The starting design was an antibody Fv, with a heavy chain (HC) and a light chain (LC), modelled against a DUF6892 domain-containing protein. All structures and outcomes here came from prediction rather than measurement and may not reflect real binding.

Target sequence: MFRDFNFKLLVIDKLMYQDKVIQPRFRIADVLHAKGATGDLWKYLYEQDLLYTVLEEARQYFTDLEITPDQLAAVDELTTDGGLEIYHQCSPFWDGEDDLFDVTSLDDLALLPNLRVIHGGDEAMMAAPGAEDILKARGIAVG

Starting design: VH: QVQLVQSGAEVKKPGASVKVSCKAFGYTDTTLRLHWVRQAPGQGLEWVGWIRPKTGATNYAQKFQGRVTMTRDTSISTAYMELSRLRSDDTAVYYCARRDDSGPGAKIWGQGTMVTVSS VL: DIQMTQSPSSVSASVGDRVTIACRASESIIEFLNWYQQRPGKAPQLLIYAASNLLSGVPSRFSGSGSGTDFTLTINSLQPEDFATYYCQQTFKLRWTFGGGTKLEIK

Structure prediction before any mutation:
């Protein structure tokens, strides 16, 4: 029920890569290797104009990933950081310079009843309209 | 192709402020961060910070925190870096720089603005 | 922040020589390492991005290698125009950091 894919990625990063609650973890390298992408991955992606995109294999996997209400309730913190593991699973060589992973809506906060803090100096979460006021109204600390 | 054109050289006294401009010509992607980098005479390159033209969000190197302010005016495709409480060791050439869509790395640099701080 | 250590700080070499410049990151930056050439009075110019990819128009005598923390710029058969200062840069984090530079001087 997520409306913002990039917001869902933050939740998945917490549950799959930080806390390891959702397993097995998704590894884009394994998926690409199984499809015959061997050798220099940077060159492979560059030649196909995929260098700064969310790879379709990752997009599909994370879009389809179901997160239970109990798992959502367990999320009490999120981290916004340009070096998040999930970003490199979506786009292995993303350099952080563009808005590829900006969160543009905070409607999905309604899915996280126990969220209390968002960590990080990355402004990705603050790209949503009215983000500061919305977070303040929910009592979510931003660090 | 994008070109970055900076404001002219400045001479300042210690304690003053300076504001350097960086105007983009050609197609510009306002979602890409614009970085400021300085170089004191005979010294290496030092990152000052970045601004996102689309949102105005900024991030500054610790050394400049509290003395630097980066802003932009998207209506004239111009970014600004203001450095306050100038000291003689702020004497440097100040560059704006960014990547293009061909790969990582700063391919596009302004011509530099010499800021001289002397009494 | 990620510290970049560049060595040597200067090199004296002759036209036709092979020169190697090293750059080390304080933590893994994967391949997010760029190399710049700077001539006196000019802005830096990108030579190599993503550790080993030559920018279009850069002569093939330039090459880059490495991943993780250790990186190398090699210039084969130096030409007169190659005498300049060279910088490495990490872009793994948005808080860019540069190596201290290597000045390549004619012997």
């Amino acid at each position: 029920m997520f409306r913002d894919f990039n917001f869902k990625l933050l939740v998945i990063d917490k549950l799959m890569y930080q806390d390891k609650v959702i397993q097995p973890r998704f590894r884009i390298a394994d998926v690409l290797h199984a499809k015959g992408a061997t050798g220099d991955l940077w060159k492979y992606l560059y030649e196909q104009d995929l260098l700064y995109t969310v790879l379709e294999e990752a997009r599909q996997y994370f879009t389809d990933l179901e997160i239970t209400p109990d798992q959502l309730a367990a999320v009490d913190e999120l981290t916004t950081d340009g070096g998040l593991e999930i970003y490199h699973q979506c786009s292995p060589f993303w350099d952080g310079e563009d808005d590829l992973f900006d969160v543009t809506s905070l409607d999905d906060l309604a899915l996280l009843p126990n969220l209390r803090v968002i960590h990080g100096g990355d402004e990705a979460m603050m790209a949503a309209p009215g983000a500061e006021d919305i977070l303040k109204a929910r009592g979510i600390a931003v660090g | 192709q994008v070109q970055l054109v900076q404001s002219g050289a400045e001479v300042k006294k210690p304690g003053a402020s300076v504001k350097v401009s960086c105007k983009a010509f050609g197609y510009t992607d306002t979602t890409l961060r614009l970085h400021w980098v300085r170089q004191a005479p005979g010294q290496g390159l030092e990152w000052v910070g970045w601004i996102r033209p689309k949102t105005g969000a900024t991030n500054y190197a610790q050394k400049f925190q509290g003395r630097v302010t980066m802003t932009r005016d998207t209506s004239i495709s111009t970014a600004y870096m203001e450095l306050s409480r100038l000291r003689s060791d702020d004497t440097a050439v100040y560059y704006c720089a960014r990547r293009d869509d061909s790969g990582p790395g700063a391919k596009i640099w302004g011509q530099g603005t010499m800021v001289t701080v002397s009494s | 922040d990620i510290q970049m250590t560049q060595s040597p700080s200067s090199v004296s070499a002759s036209v036709g020589d092979r020169v190697t410049i090293a750059c080390r990151a304080s933590e893994s930056i994967i391949e997010f390492l760029n190399w710049y050439q700077q001539r006196p009075g000019k802005a830096p110019q990108l030579l190599i991005y993503a550790a080993s990819n030559l920018l279009s128009g850069v002569p093939s005598r330039f090459s880059g290698s490495g991943s993780g923390t250790d990186f190398t710029l090699t210039i084969n058969s130096l030409q007169p125009e190659d005498f300049a200062t060279y910088y490495c840069q990490q872009t793994f984090k948005l808080r860019w950091t540069f190596g201290g530079g290597t000045k390549l001087e004619i012997k």

Residues were numbered sequentially along each chain, not by an antibody scheme. The Fv sat over an acidic target loop running from Asp95 to Asp99. HC Arg33 hydrogen-bonded to the loop's backbone, HC Lys54 and Arg99 formed salt bridges with its aspartates, and HC His35 and LC Trp96 hydrogen-bonded to its Glu97. Alongside, LC Phe32 lay against target Phe93, Trp94 and Asp95, while LC Tyr49, Ala50 and Asn53 gathered around Trp42 on a target helix.

Candidate 1, bearing HC Arg33Tyr in CDR-H1, was predicted to engage the target far less tightly than the starting design. The arginine had hydrogen-bonded to the backbone of target Gly96 and Glu97, and its own main chain had also bonded to that of Glu97. With tyrosine, no reliable pose emerged. A bulky, neutral ring was probably a poor replacement for a flexible cation beside this acidic loop.

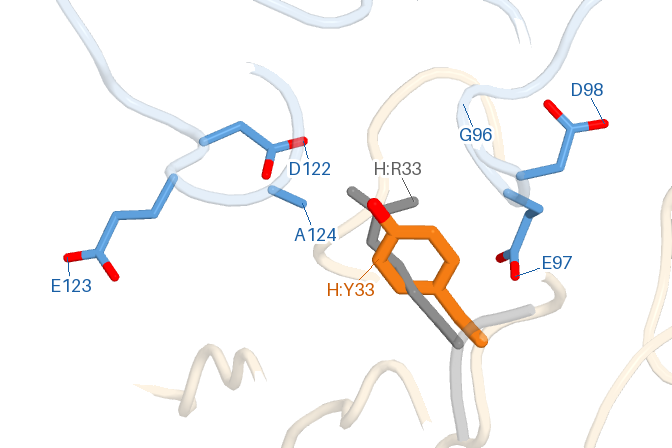
HC Arg33Tyr, with the old side chain in gray, the new one in orange, and target residues including Gly96, Glu97, Asp98 and Glu123 in blue. The close-ups each come from a single predicted structure, whose polar contacts are dashed; the text follows the consensus of the predictions, so the two can differ.

In candidate 2, HC Arg33Tyr together with LC Lys93Asn made predicted binding far worse. LC Lys93, in CDR-L3, had only grazed target Asp81 and Gly83, and the variant could not be placed with confidence. Since the tyrosine alone had already caused a large drop, the asparagine's effect could not be read.

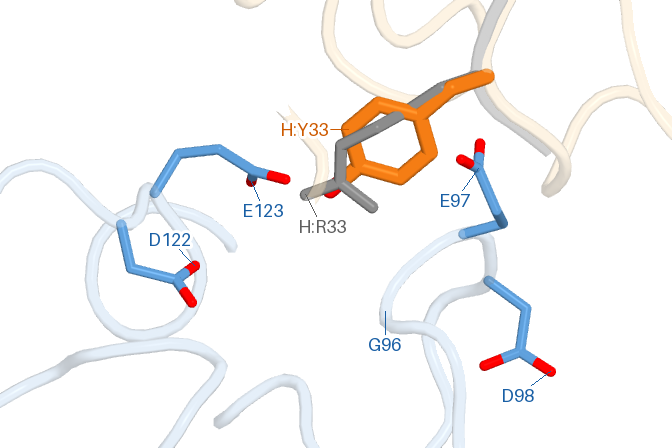
HC Arg33Tyr, laid onto the earlier design's pose, near target Gly96, Glu97, Asp98 and Glu123.

Candidate 3 carried LC Phe92Gln, and its computed hold on the target was neither tighter nor looser. This CDR-L3 position traded ring contact with target His88 for a hydrogen bond to the backbone of target Gly83. The gain may have offset the loss, and the starting design remained the working design.

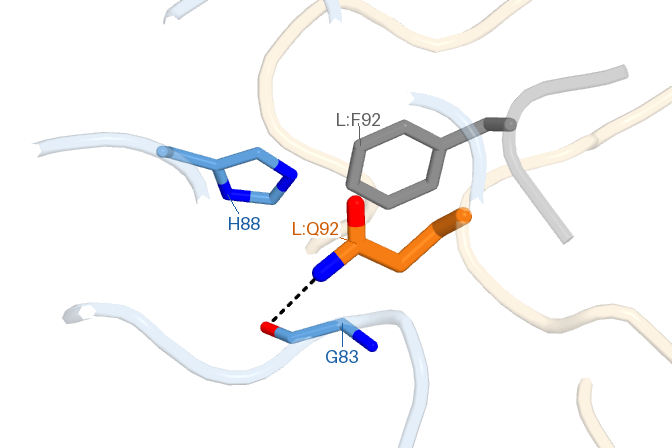
LC Phe92Gln beside target Gly83 and His88.

With HC Arg33Tyr and LC Ala50Tyr, candidate 4 was expected to engage the target much less tightly than the working design. The small CDR-L2 alanine had rested against target Trp42, but no trustworthy pose showed what a ring did there. The second substitution evidently could not make up for losing HC Arg33, and neither was kept.

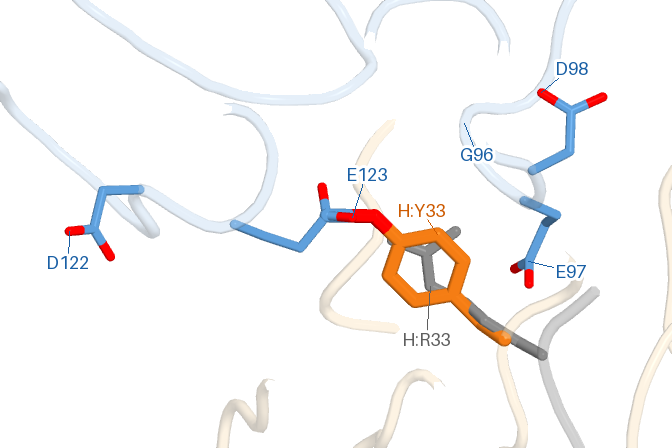
HC Arg33Tyr with target Gly96, Glu97, Asp98, Asp122 and Glu123.

HC Arg99Gln made candidate 5 bind far worse in the prediction. From CDR-H3, the arginine had formed salt bridges with target Asp95 and Asp98 while lying against Tyr52 and Glu97. The glutamine variant had no dependable pose. An amide can donate hydrogen bonds but carries no charge, so loss of the ion pairs was the likely cause.

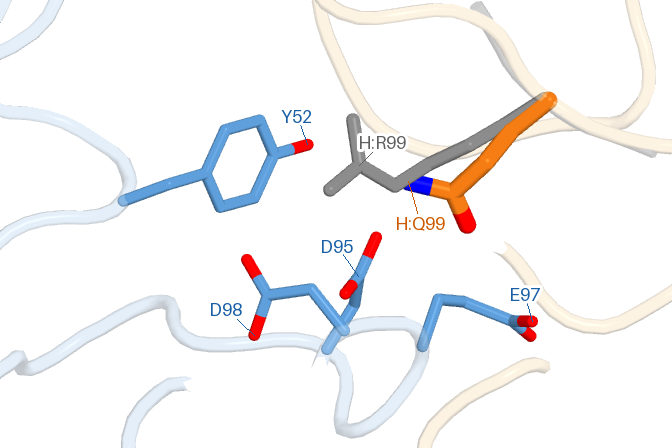
HC Arg99Gln, laid onto the earlier design's pose, among target Tyr52, Asp95, Glu97 and Asp98.

The substitution in candidate 6 was HC Thr31Leu, and the modelled hold stayed about the same. Both side chains leaned on target Asp99 from CDR-H1, suggesting that this contact neither needed the hydroxyl nor profited from a larger hydrophobic group. Threonine stayed.

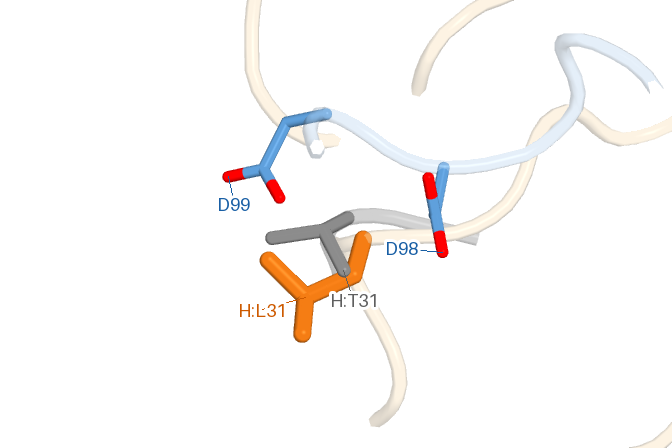
HC Thr31Leu next to target Asp98 and Asp99.

Candidate 7, bearing LC Tyr49Val and LC Lys93Arg, was predicted to engage the target more tightly than the working design. Valine preserved this framework position's contact with target Trp42, and arginine, like lysine, only brushed target Asp81 and Gly83. Elsewhere, HC Pro104 in CDR-H3 came to rest against target Trp42. The smaller valine may have made room for that approach, although neither substitution was tested alone. Both entered the working design.

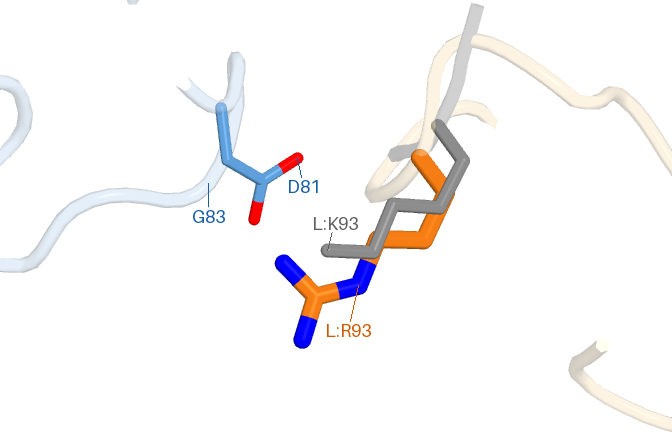
LC Lys93Arg near target Asp81 and Gly83.

In candidate 8, LC Val49Tyr and LC Phe92Leu worsened predicted binding. The restored tyrosine still met target Trp42, but HC Pro104 and LC Ala50 lost their contacts with that ring. Leucine merely skimmed target Gly82, Gly83 and His88, where phenylalanine had sat against the histidine. Crowding around the tryptophan, poorer coverage of the histidine, or both could have been responsible. The pair was dropped.

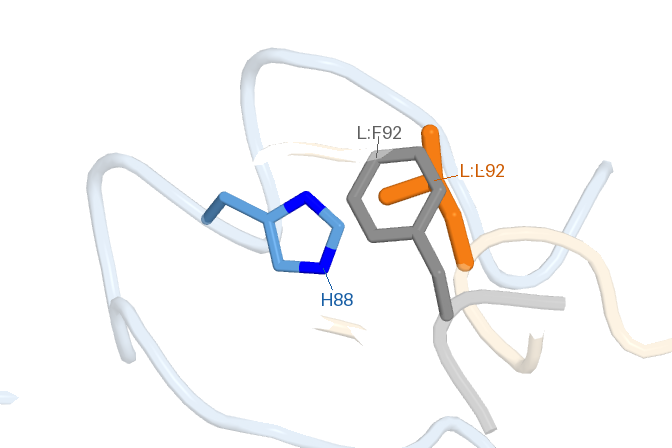
LC Phe92Leu beside target His88.

Candidate 9 introduced LC Leu94Trp in CDR-L3, with no clear effect on the computed hold. Leucine had touched target Gly96 and Glu97, whereas the larger ring reached target Asp81, Gly82, Trp94 and Glu123. Meanwhile, hydrogen bonds to the backbone of target Glu97 and Asp98 passed from HC Arg33 to HC Arg52. The interface seemed to rearrange without net benefit, so leucine remained.

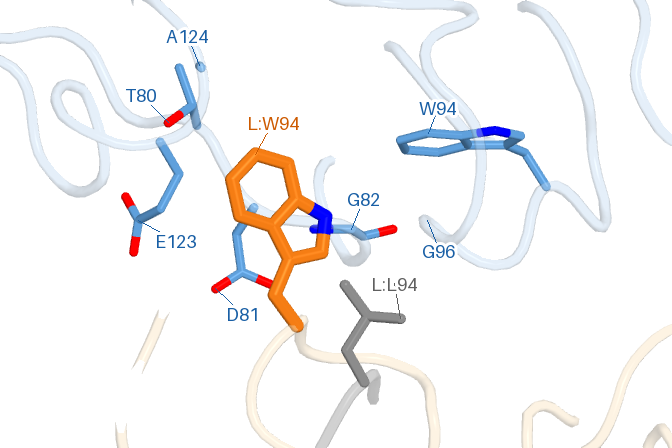
LC Leu94Trp among target residues including Asp81, Gly82, Trp94, Gly96 and Glu123.

With HC Arg33Lys, candidate 10 was expected to engage the target more tightly. In the working design, arginine had bonded to the backbone of target Gly96, Glu97 and Asp98 and formed a salt bridge with Glu123. Lysine kept the Gly96 bond and the main-chain pairing with Glu97, while HC Arg52 took over the other backbone bonds. LC Leu94 also shifted from target Glu97 to Gly82. A slimmer cation may have shared the loop more comfortably with HC Arg52, though a similar handover had brought no gain in candidate 9. Lysine was carried forward.

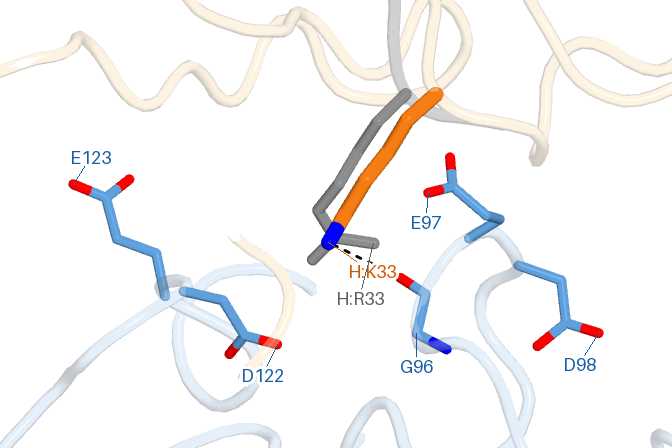
HC Arg33Lys with target Gly96, Glu97, Asp98, Asp122 and Glu123.

HC Ser102Ile and HC Gly103Thr left candidate 11 binding about as well as the working design in the prediction. In CDR-H3, serine had lacked a steady partner and glycine had just reached target Tyr52. Both replacements grazed target Tyr46 and Tyr52, with isoleucine also brushing Leu51, and LC Phe92 gained contact with target Gly83. These additions were apparently too light to matter, and neither substitution was kept.

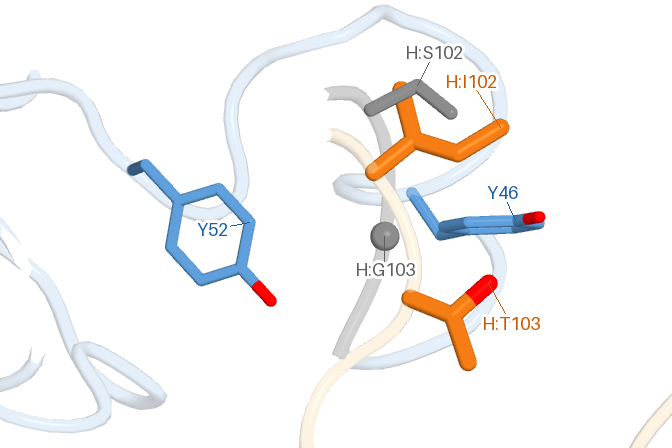
HC Ser102Ile and Gly103Thr near target Tyr46 and Tyr52.

Candidate 12 combined HC Gly103Phe with LC Asn53Phe, and the modelled hold was neither tighter nor looser. Both new rings settled against target Tyr46, and LC Phe53 retained the CDR-L2 contact with target Trp42. However, LC Phe32 lost contact with target His88, which may have cancelled the added aromatic packing. The working design was unchanged.

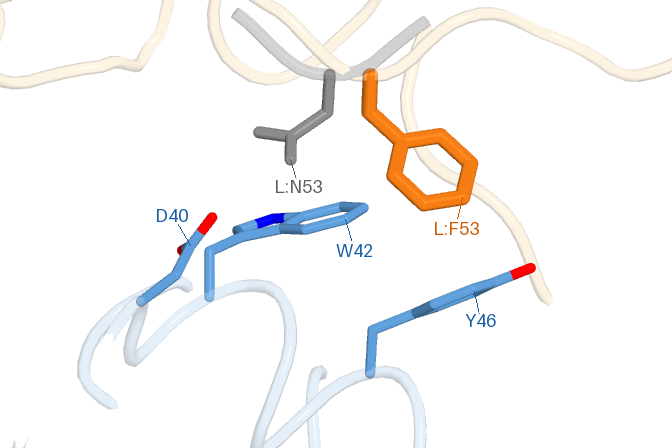
LC Asn53Phe beside target Asp40, Trp42 and Tyr46.

Candidate 13, bearing HC Arg52Lys and LC Arg93His, was predicted to engage the target about as tightly as the working design. In CDR-H2, arginine had bonded to the backbone of target Glu97 and Asp98 and touched Asp99; lysine instead formed a salt bridge with target Asp102. Histidine gave up the bond that LC Arg93 by then made to the backbone of target Gly83, only skimming that residue and Asp81. The new ion pair perhaps balanced the losses. Both arginines stayed.

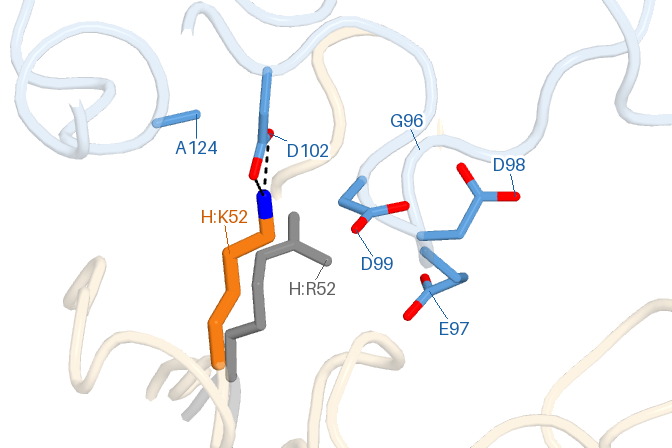
HC Arg52Lys near target residues including Glu97, Asp98, Asp99 and Asp102.

In candidate 14, HC Arg99Tyr with LC Arg93Asn made computed binding worse. Tyrosine still touched target Asp95 and Glu97, but replaced the Asp95 salt bridge with a hydrogen bond and lost target Tyr52. Asparagine lost the bond to target Gly83 and found no steady partner. LC Phe32 gained contact with target Asp95. Removing positive charge from an acidic interface plausibly explained the decline, but the two effects could not be separated, and both substitutions were set aside.

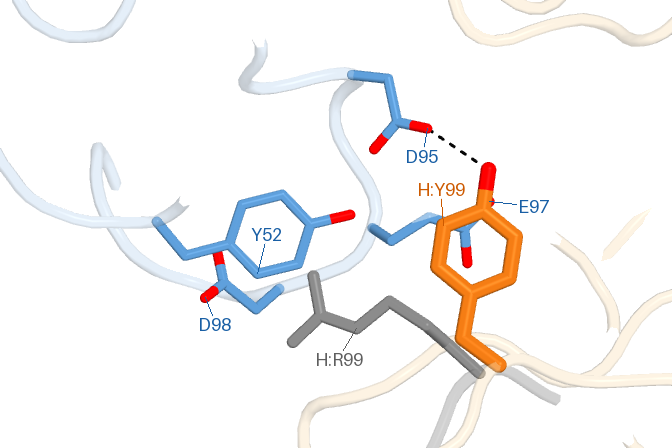
HC Arg99Tyr among target Tyr52, Asp95, Glu97 and Asp98.

The substitutions in candidate 15 were LC Ile30Lys and LC Leu94Met, and the predicted hold was tighter. Isoleucine in CDR-L1 had made no lasting contact, whereas lysine formed a salt bridge with target Glu85 and a hydrogen bond with His88, both helical residues. Methionine lay against target Gly82, Trp94 and Gly96 just as leucine had, and HC Pro104 gained contact with target Tyr46. The lysine's polar contacts offered a ready explanation, but only the pair was tested. Both joined the working design.

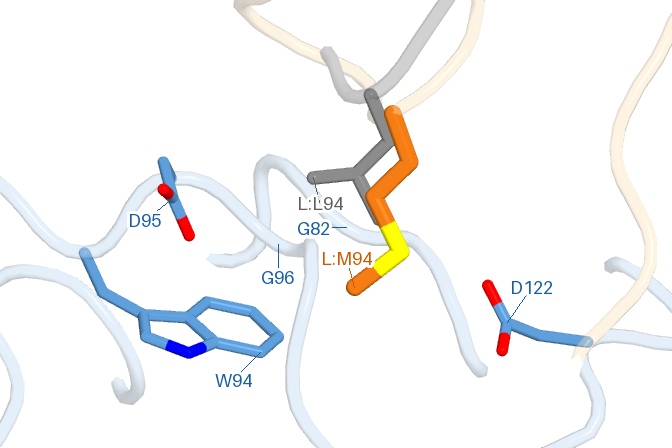
LC Leu94Met with target Gly82, Trp94, Asp95, Gly96 and Asp122.

With HC Asp101Thr, candidate 16 was expected to engage the target about as tightly as the working design. Neither residue at this CDR-H3 position made steady contact, which probably explained why removing a negative charge did little even against an acidic target. Aspartate was retained.

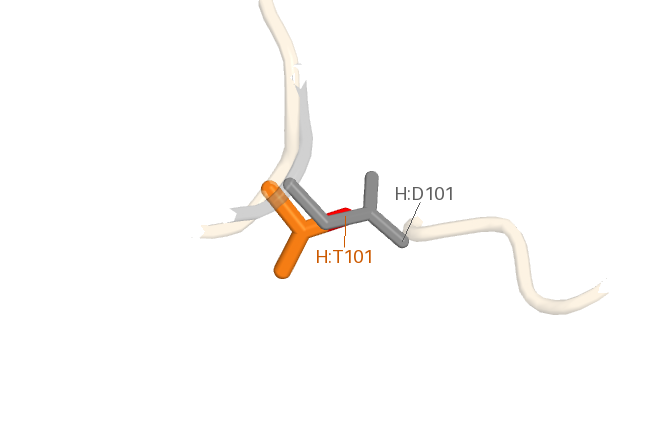
HC Asp101Thr, with no target residue close enough to be drawn.

The best design overall was candidate 15, which differed from the start by HC Arg33Lys and LC Ile30Lys, Tyr49Val, Lys93Arg and Leu94Met. Its interface was modelled with confidence, and it was predicted to bind far better than the starting design.

Final design: VH: QVQLVQSGAEVKKPGASVKVSCKAFGYTDTTLKLHWVRQAPGQGLEWVGWIRPKTGATNYAQKFQGRVTMTRDTSISTAYMELSRLRSDDTAVYYCARRDDSGPGAKIWGQGTMVTVSS VL: DIQMTQSPSSVSASVGDRVTIACRASESIKEFLNWYQQRPGKAPQLLIVAASNLLSGVPSRFSGSGSGTDFTLTINSLQPEDFATYYCQQTFRMRWTFGGGTKLEIK

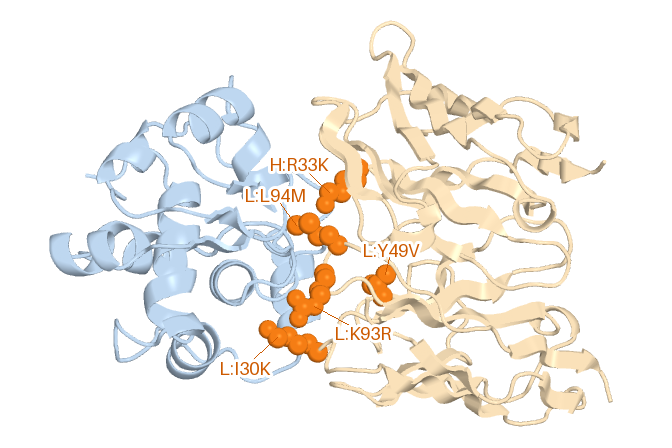
The whole final complex, with the target in pale blue, the binder in pale orange, and side chains that differ from the start as orange spheres.

Taken together, the predictions favored flexible cations placed directly against the target's acidic side chains and loop backbone. At HC 33, facing target Gly96 and Glu97, lysine did better than arginine. At HC 99, arginine paired with target Asp95 was preferred. HC His35 and Arg52 supported the same loop, although lysine was tolerated at HC 52 in a paired substitution. In the final model, LC Lys30 and Arg93 extended the charge pairing to target Glu85 and Asp81, respectively.

Around that polar core, the favored design covered target Trp42 with compact side chains at LC Val49, Ala50 and Asn53 and HC Pro104, and set LC Met94 against target Trp94. LC 92 accepted either phenylalanine or glutamine. Extra bulk at HC 31, 102 and 103 or LC 53, or tryptophan at LC 94, brought no predicted gain. The predictions argued most strongly against tyrosine at HC 33 and glutamine at HC 99, and also disfavored HC Tyr99 combined with LC Asn93, and LC Tyr49 combined with LC Leu92.